Mutating a minibinder against an Ermolyevavirinae phosphohydrolase

The binder covers a mostly helical surface of a phosphohydrolase from Ermolyevavirinae, where nonpolar side chains lie among polar and charged ones. All structures and binding outcomes here are computed, and none is measured.

Target sequence, possibly one domain of the protein: MKIEKLEHLLTTAEQWAKDLHHGQTYAFGDDYFEAHIKEVEKTVIELTRSDSYTRTDRYLARIVALLHDAVEDTDCTIAEIQRTFGTRIAQCVMNLTKVDKESWESQWSRATRDPISLVGKKADIMVNLRVSLANNRVNLIEKYTTGLRYLSL

Starting minibinder, 71 residues: MSDLFRIFARYLIEYAEKVVDNLPDNREQFERLLRIVRAFQEEMRRRGDLSPEMDEAFDRIIERLEEALSR

Here is the predicted structure of the unmutated complex.
Amino acid sequence: MKIEKLEHLLTTAEQWAKDLHHGQTYAFGDDYFEAHIKEVEKTVIELTRSDSYTRTDRYLARIVALLHDAVEDTDCTIAEIQRTFGTRIAQCVMNLTKVDKESWESQWSRATRDPISLVGKKADIMVNLRVSLANNRVNLIEKYTTGLRYLSL
Amino acid sequence: MSDLFRIFARYLIEYAEKVVDNLPDNREQFERLLRIVRAFQEEMRRRGDLSPEMDEAFDRIIERLEEALSR
């Protein structure tokens, strides 16, 4: 895929995430897009610096990071994502969307189905762990520390 | 990845120090924190990402938590 197409999709994903999460709040009442979504994107940038990721993979990881909560937390559907961003990005978002009554291990295992959803979940966990530490949320600290250990191979 | 992992290790150590030094005794909270800290130290050792300074910091917090739980 040409770099110009990837840059266009990235810009589109950022605008979608900003619009879809408008008015949502994260920990401490912070804006959800700025405090969580953008932080997850920044974290995948760091996690994908190694030579094992192609330039295309780095763009895909950022796009998936921006969209990772779109289906879970808004009216956005997997079909809408697939139509605009294609099948792989939609599948990665689906891998990251919680299924009702799913165990933590099942959720983490599903993320491993694609390297892009895997790195997206790692980033999501790291952002949430930082906030959980700042908020003294011991149950969440345990959850996200366990997830980081499960996935950080 | 190792830089982010080290940053979280530092945050976990600072959090554990705050809990032990400044919060009222809560056996359940101390037990859970001890499990978390031990597991994270073990994983960092396994990955080879643990500096001697950080390893000593983890050991100190574990000892303080064990001491608090022995009361």
């Amino acid at each position: 895929m040409k770099i110009e197409k990837l840059e266009h999709l990235l810009t589109t994903a950022e605008q979608w995430a900003k619009d879809l999460h408008h008015g949502q709040t994260y920990a401490f009442g912070d804006d959800y897009f700025e405090a969580h979504i953008k932080e997850v994107e920044k974290t995948v940038i760091e996690l994908t610096r190694s030579d094992s990721y192609t330039r295309t993979d780095r763009y895909l990881a950022r796009i998936v990071a921006l969209l990772h909560d779109a289906v879970e937390d808004t009216d956005c559907t997997i079909a809408e994502i697939q139509r605009t961003f294609g099948t792989r990005i939609a599948q990665c978002v689906m891998n990251l969307t919680k299924v009702d009554k799913e165990s933590w291990e099942s959720q983490w295992s599903r993320a491993t189905r694609d390297p892009i959803s895997l790195v997206g979940k790692k980033a999501d966990i790291m952002v949430n762990l930082r906030v959980s530490l700042a908020n003294n949320r011991v149950n969440l600290i345990e959850k996200y520390t366990t997830g980081l250990r499960y996935l950080s191979l | 990845m190792s830089d982010l992992f080290r940053i979280f290790a530092r945050y976990l150590i600072e959090y554990a120090e705050k809990v032990v030094d400044n919060l009222p005794d809560n056996r359940e909270q101390f037990e859970r924190l001890l499990r978390i800290v031990r597991a994270f130290q073990e994983e960092m050792r396994r990955r080879g990402d643990l500096s001697p300074e950080m390893d000593e910091a983890f050991d100190r917090i574990i000892e303080r938590l064990e001491e608090a739980l022995s009361r």

Every mutation is in the binder. Each trial is made on and compared with the working design, the best so far, which is initially the starting sequence.

Trial 1. Arg32Trp+Arg35His+Ala39Pro, all in helix 2, is expected to reduce affinity. The binder has no reliable placement on the target before or after, so contacts cannot explain the result. Proline tends to disrupt helices, but its effect is not isolated here. The mutations are dropped.

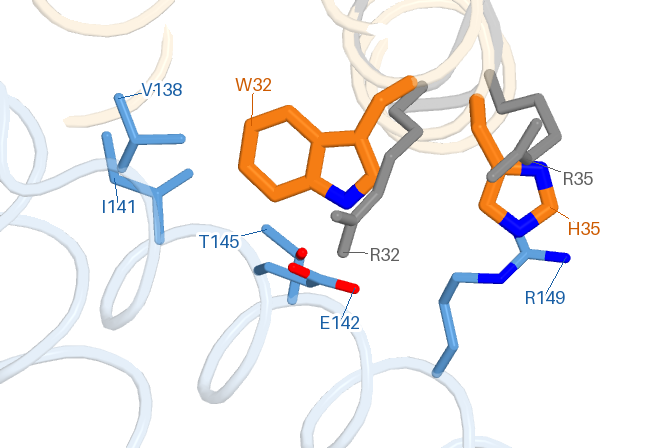
Arg32Trp and Arg35His near target Val138, Ile141, Glu142, Thr145 and Arg149, with the old binder laid onto the new pose (old side chains gray, new ones orange, target residues blue). In every panel, a dashed line is a polar contact in that particular model; some don't hold up in repeat predictions, and the text doesn't count them.

Trial 2. With Ala39Ser alone, predicted binding is essentially unchanged. The serine in helix 2 hydrogen-bonds to target Arg149, whereas the alanine version has no dependable pose. This small polar contact brings no clear benefit, and Ala39 stays.

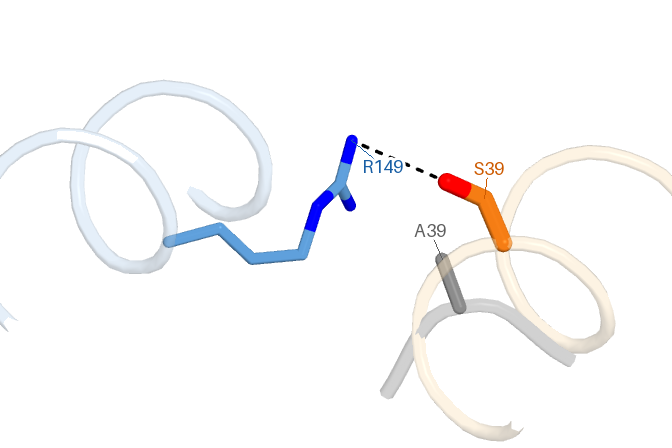
Ala39Ser beside target Arg149.

Trial 3. Tyr11Leu, in helix 1, makes computed binding go up. The leucine only grazes target Leu133, and the earlier pose is too uncertain to compare. So slight a contact hardly explains the gain; a smaller side chain may let the helix settle against the target. Leu11 enters the working design.

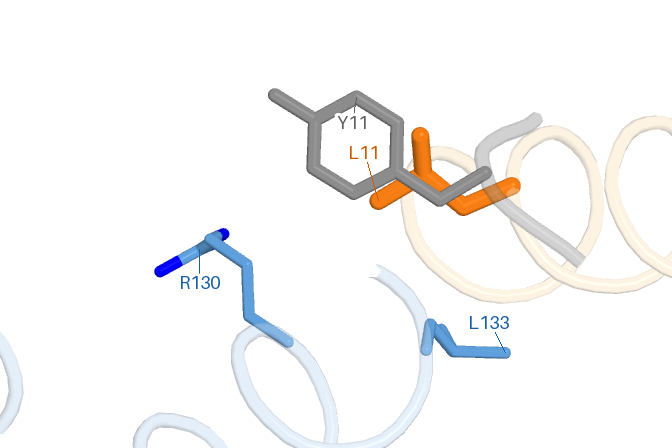
Tyr11Leu near target Arg130 and Leu133.

Trial 4. Tyr15Glu is expected to reduce affinity sharply. The tyrosine in helix 1 lies against target Leu133, Asn136 and Ile141 and hydrogen-bonds to Asn136. With glutamate, the binder can no longer be placed reliably. A charge is probably costly beside these largely nonpolar partners, and Tyr15 is retained.

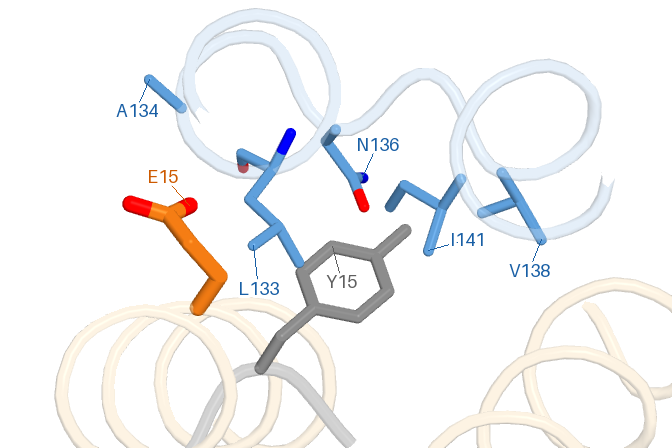
Tyr15Glu with target Leu133, Ala134, Asn136, Val138 and Ile141.

Trial 5. With Glu43Phe, in helix 2, predicted binding is greatly improved. Glutamate rests against target Arg149, while phenylalanine also reaches Ser152. The ring plausibly covers the arginine's hydrocarbon stem and the neighboring surface better. Elsewhere, binder Phe5 gains contact with target Met126 and binder Ala39 with Arg149, while binder Gln29 and Arg32 leave target Val138 and Asn139. Phe43 is carried forward.

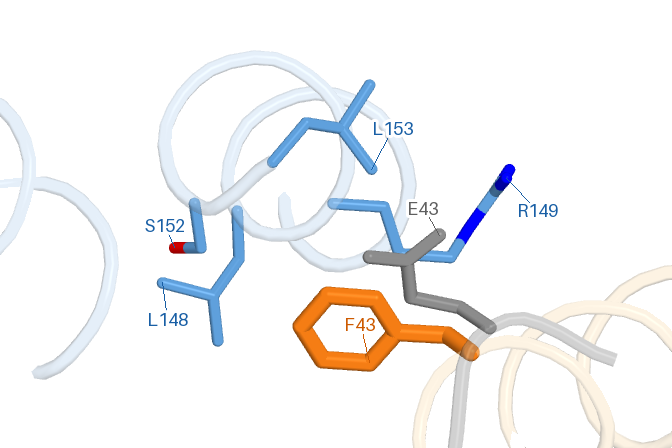
Glu43Phe with target Leu148, Arg149, Ser152 and Leu153.

Trial 6. Phe8Trp+Tyr15Leu+Phe40Asn sends computed binding far down. The pose shifts, and position 8 moves from target Met126, Leu129 and Arg130 to Leu148 and Arg149. Leu15 keeps target Leu133 and Ile141 but loses the hydrogen bond to Asn136. In helix 2, Asn40 trades the ring's contact with target Thr145, Leu148 and Arg149 for a hydrogen bond to Arg149. Added bulk or lost contacts could be responsible, and all three mutations are discarded.

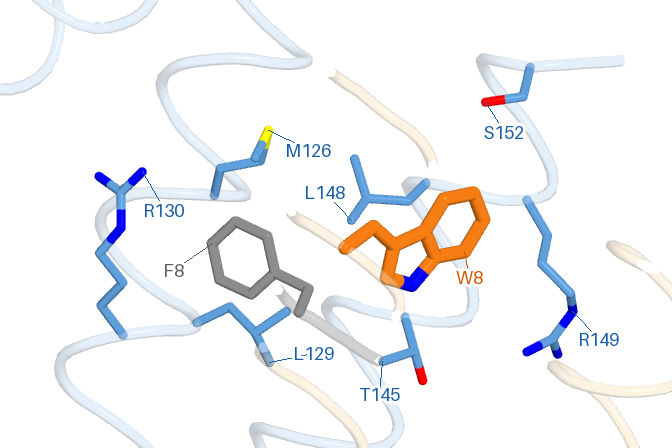
Phe8Trp with target Met126, Leu129, Arg130, Thr145, Leu148, Arg149 and Ser152.

Trial 7. Phe5Tyr+Tyr15Lys+Arg47Asn is expected to reduce affinity substantially. Tyr5, in helix 1, keeps target Met126, Leu148 and Ser152 and adds a hydrogen bond to Ser152. Lys15 touches target Leu133 and bonds to its backbone, but loses Asn136 and Ile141. Binder position 47, in helix 2, gives up its faint contact with Ser152. A charge at 15 is again suspect, though not isolated. The working design stands.

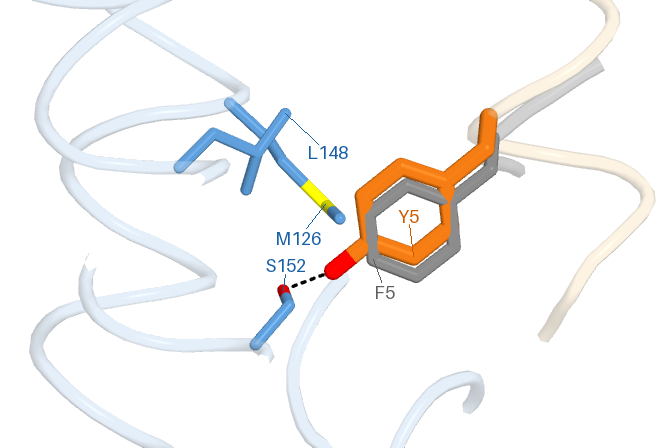
Phe5Tyr with target Met126, Leu148 and Ser152.

Trial 8. Phe43Tyr leaves predicted binding greatly reduced. Both rings contact target Arg149 and Ser152, so the contacts do not explain the loss. The added hydroxyl may be crowded or poorly solvated. Phe43 stays.

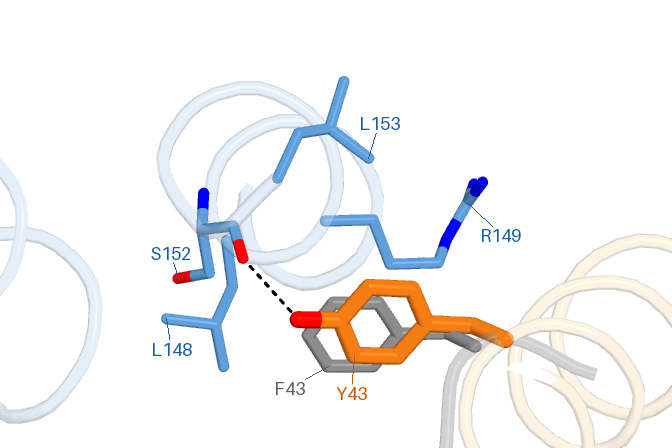
Phe43Tyr with target Leu148, Arg149, Ser152 and Leu153.

Trial 9. After Phe8Gln, computed binding stays about level. Glutamine still lies against target Met126 and Leu129, though it loses Arg130. An aromatic ring seems unnecessary at this helix 1 position, but without a gain the mutation is not adopted.

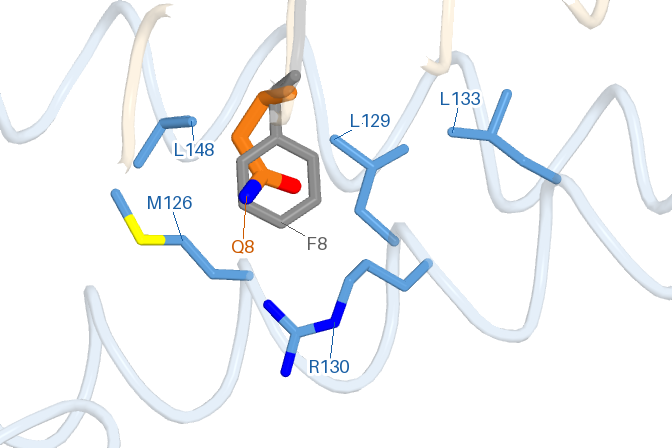
Phe8Gln with target Met126, Leu129, Arg130, Leu133 and Leu148.

Trial 10. For Phe43Arg, computed binding goes down steeply. Arginine leaves target Arg149 to touch Ser152 and Leu153 and hydrogen-bond to their backbone. Binder Phe5, Arg32 and Phe40 lose target Met126, Glu142 and Thr145, respectively. The new bonds apparently cannot replace the ring, and a positive charge near Arg149 may add repulsion. Phe43 is kept.

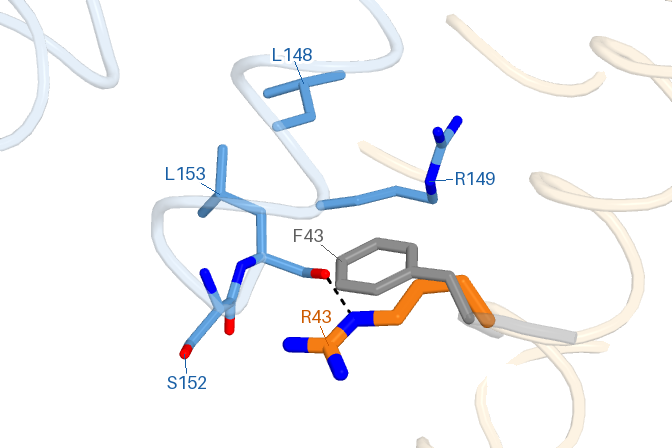
Phe43Arg with target Leu148, Arg149, Ser152 and Leu153.

Trial 11. Phe5Ile+Phe8Leu+Ala39Asp is expected to enhance affinity. Ile5 only brushes target Met126 and gives up Leu148 and Ser152, while Leu8 preserves contact with Met126, Leu129 and Arg130. Asp39 adds a salt bridge to target Arg149, which binder Phe40 no longer touches. Binder Met1 now meets target Lys122 and Met126, and binder Leu12 meets Leu133. Smaller side chains may seat helix 1 better, but no single mutation can take the credit. All three join the working design.

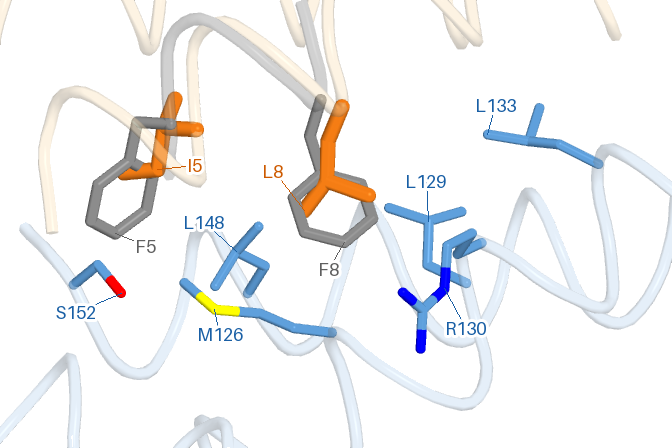
Phe8Leu and Phe5Ile with target Met126, Leu129, Arg130, Leu133, Leu148 and Ser152.

Trial 12. With Leu12Tyr, in helix 1, predicted binding is strongly reduced. Tyrosine keeps target Leu133, adds Leu129 and hydrogen-bonds to Thr145. However, binder Met1 loses target Lys122 and Met126, and binder Tyr15 loses its bond to Asn136. The larger, more polar side chain may disturb the seating of the helix. Leu12 remains.

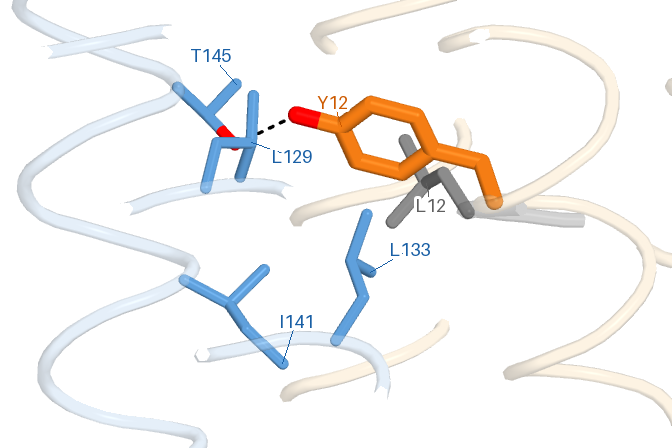
Leu12Tyr with target Leu129, Leu133, Ile141 and Thr145.

Trial 13. Tyr15Gln is expected to leave affinity about the same. Glutamine loses target Ile141 but keeps both the Leu133 contact and the hydrogen bond to Asn136, and binder Gln29 gains target Val138. Set beside the glutamate result, this suggests that a neutral partner for Asn136 matters more than the ring. The working design keeps Tyr15.

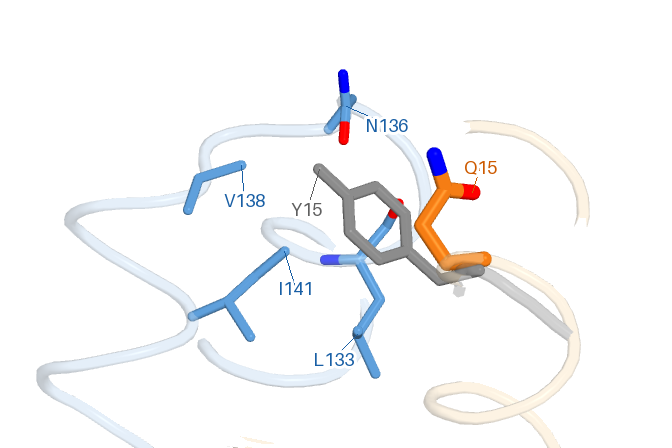
Tyr15Gln with target Leu133, Asn136, Val138 and Ile141.

Trial 14. Asp39Asn leaves predicted binding practically unchanged. Asparagine still rests against target Arg149 but forms no salt bridge. That bridge therefore seems to contribute little and is unlikely to explain the gain in trial 11 by itself. Asp39 stays.

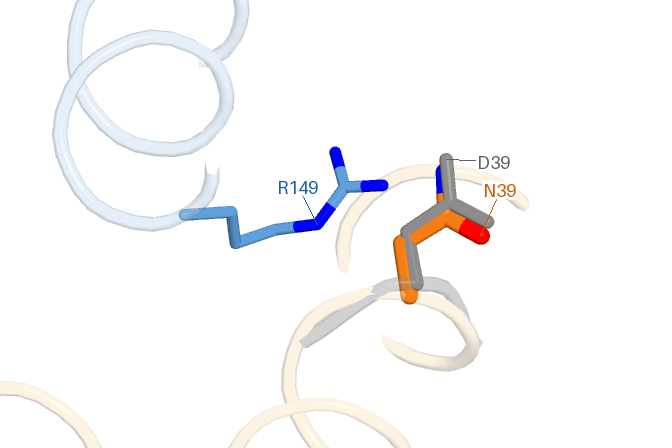
Asp39Asn beside target Arg149.

Trial 15. On Leu12Gln, computed binding goes down markedly. Glutamine keeps target Leu133 and, like tyrosine, hydrogen-bonds to Thr145; binder Gln29 also picks up target Val138. Two differently sized replacements now fare badly, suggesting that a polar group suits this spot poorly even when it finds a partner. Leu12 is retained.

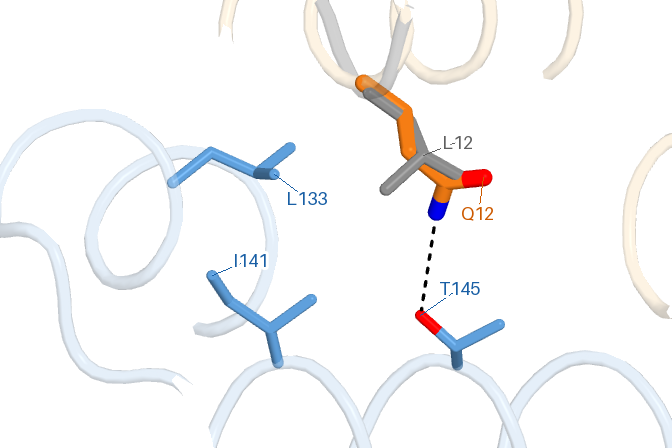
Leu12Gln with target Leu133, Ile141 and Thr145.

Trial 16. With Asp39Glu, predicted binding is about the same. The longer acid preserves both the contact and the salt bridge with target Arg149. Position 39 appears tolerant of length as well as loss of charge, and the working design is unaltered.

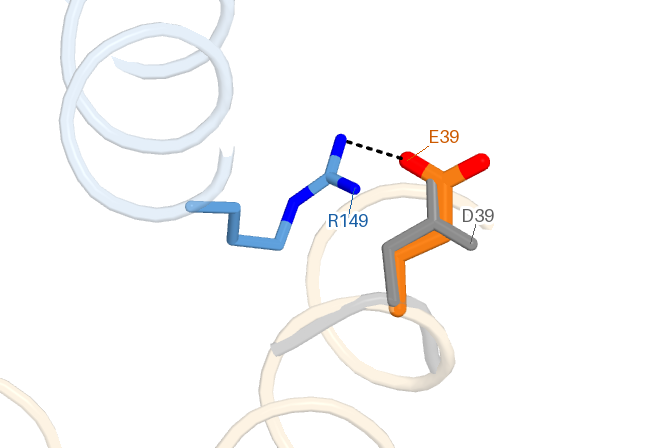
Asp39Glu beside target Arg149.

Trial 17. Leu11Glu+Ile36Met+Phe43Tyr is expected to reduce affinity. Glu11 replaces light contact with target Arg130 and Leu133 by a salt bridge to Arg130. Met36, in helix 2, keeps target Ile141 and Glu142 but loses Thr145. Tyr43 keeps target Arg149 and hydrogen-bonds to Ser152, yet loses Leu148 and Leu153. Binder Met1 and Leu12 also shed contacts. Phe43Tyr is unfavorable alone in trial 8 and probably contributes, while the other effects cannot be separated. The set is dropped.

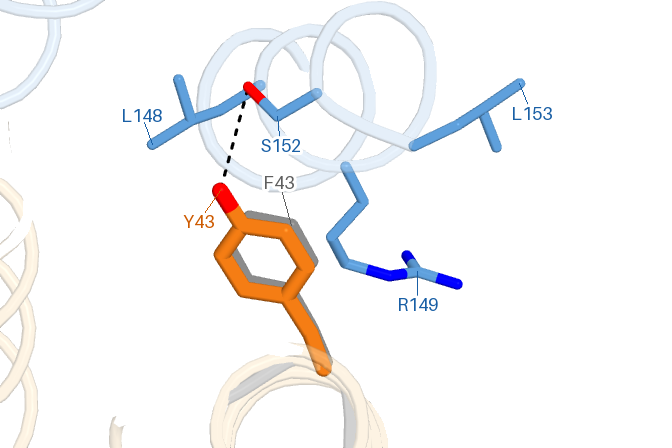
Phe43Tyr with target Leu148, Arg149, Ser152 and Leu153.

The best design overall comes from trial 11 and carries Phe5Ile+Phe8Leu+Tyr11Leu+Ala39Asp+Glu43Phe. Its predicted binding is far better than that of the start, and its modelled interface is confident.

Final sequence: MSDLIRILARLLIEYAEKVVDNLPDNREQFERLLRIVRDFQEFMRRRGDLSPEMDEAFDRIIERLEEALSR

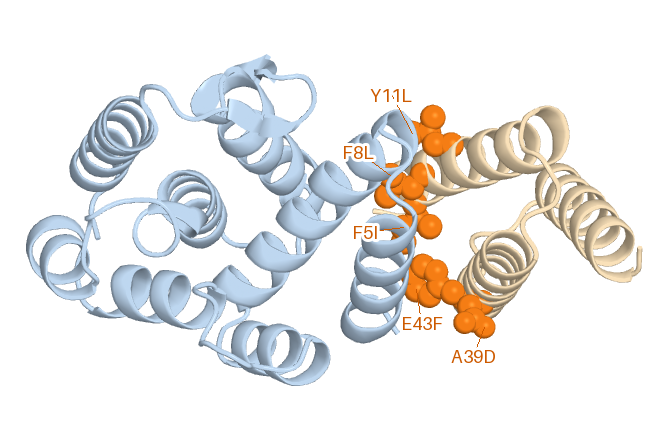
The whole final complex, with the target pale blue, the binder pale orange and the side chains that differ from the start as orange spheres.

The predictions favor a largely nonpolar face across both binder helices. The clearest preference is for phenylalanine at binder position 43, against target Leu148, Arg149, Ser152 and Leu153. Beside it, binder Phe40 covers target Thr145 and Leu148, and binder Ile36 covers Ile141, Glu142 and Thr145; neither is tested alone. At the edges, binder Arg32 bonds to target Asn139 and Glu142, and binder Arg47 to the Ser152 backbone. Position 39, facing target Arg149, accepts aspartate, glutamate or asparagine.

Along helix 1, the predictions favor leucine at 12 against target Leu133, leucine over tyrosine at 11, and a neutral hydrogen-bonding side chain at 15, tyrosine or glutamine, for target Asn136. Position 8 meets target Met126 and Leu129 without needing a ring, and binder Met1 and Leu4 extend the contact to target Leu47 and Met126.

They disfavor tyrosine or arginine at 43, tyrosine or glutamine at 12, and glutamate, possibly any charge, at 15. On this surface, a new hydrogen bond or salt bridge is not in itself a reason to expect stronger binding, especially where it replaces a nonpolar side chain that already fits.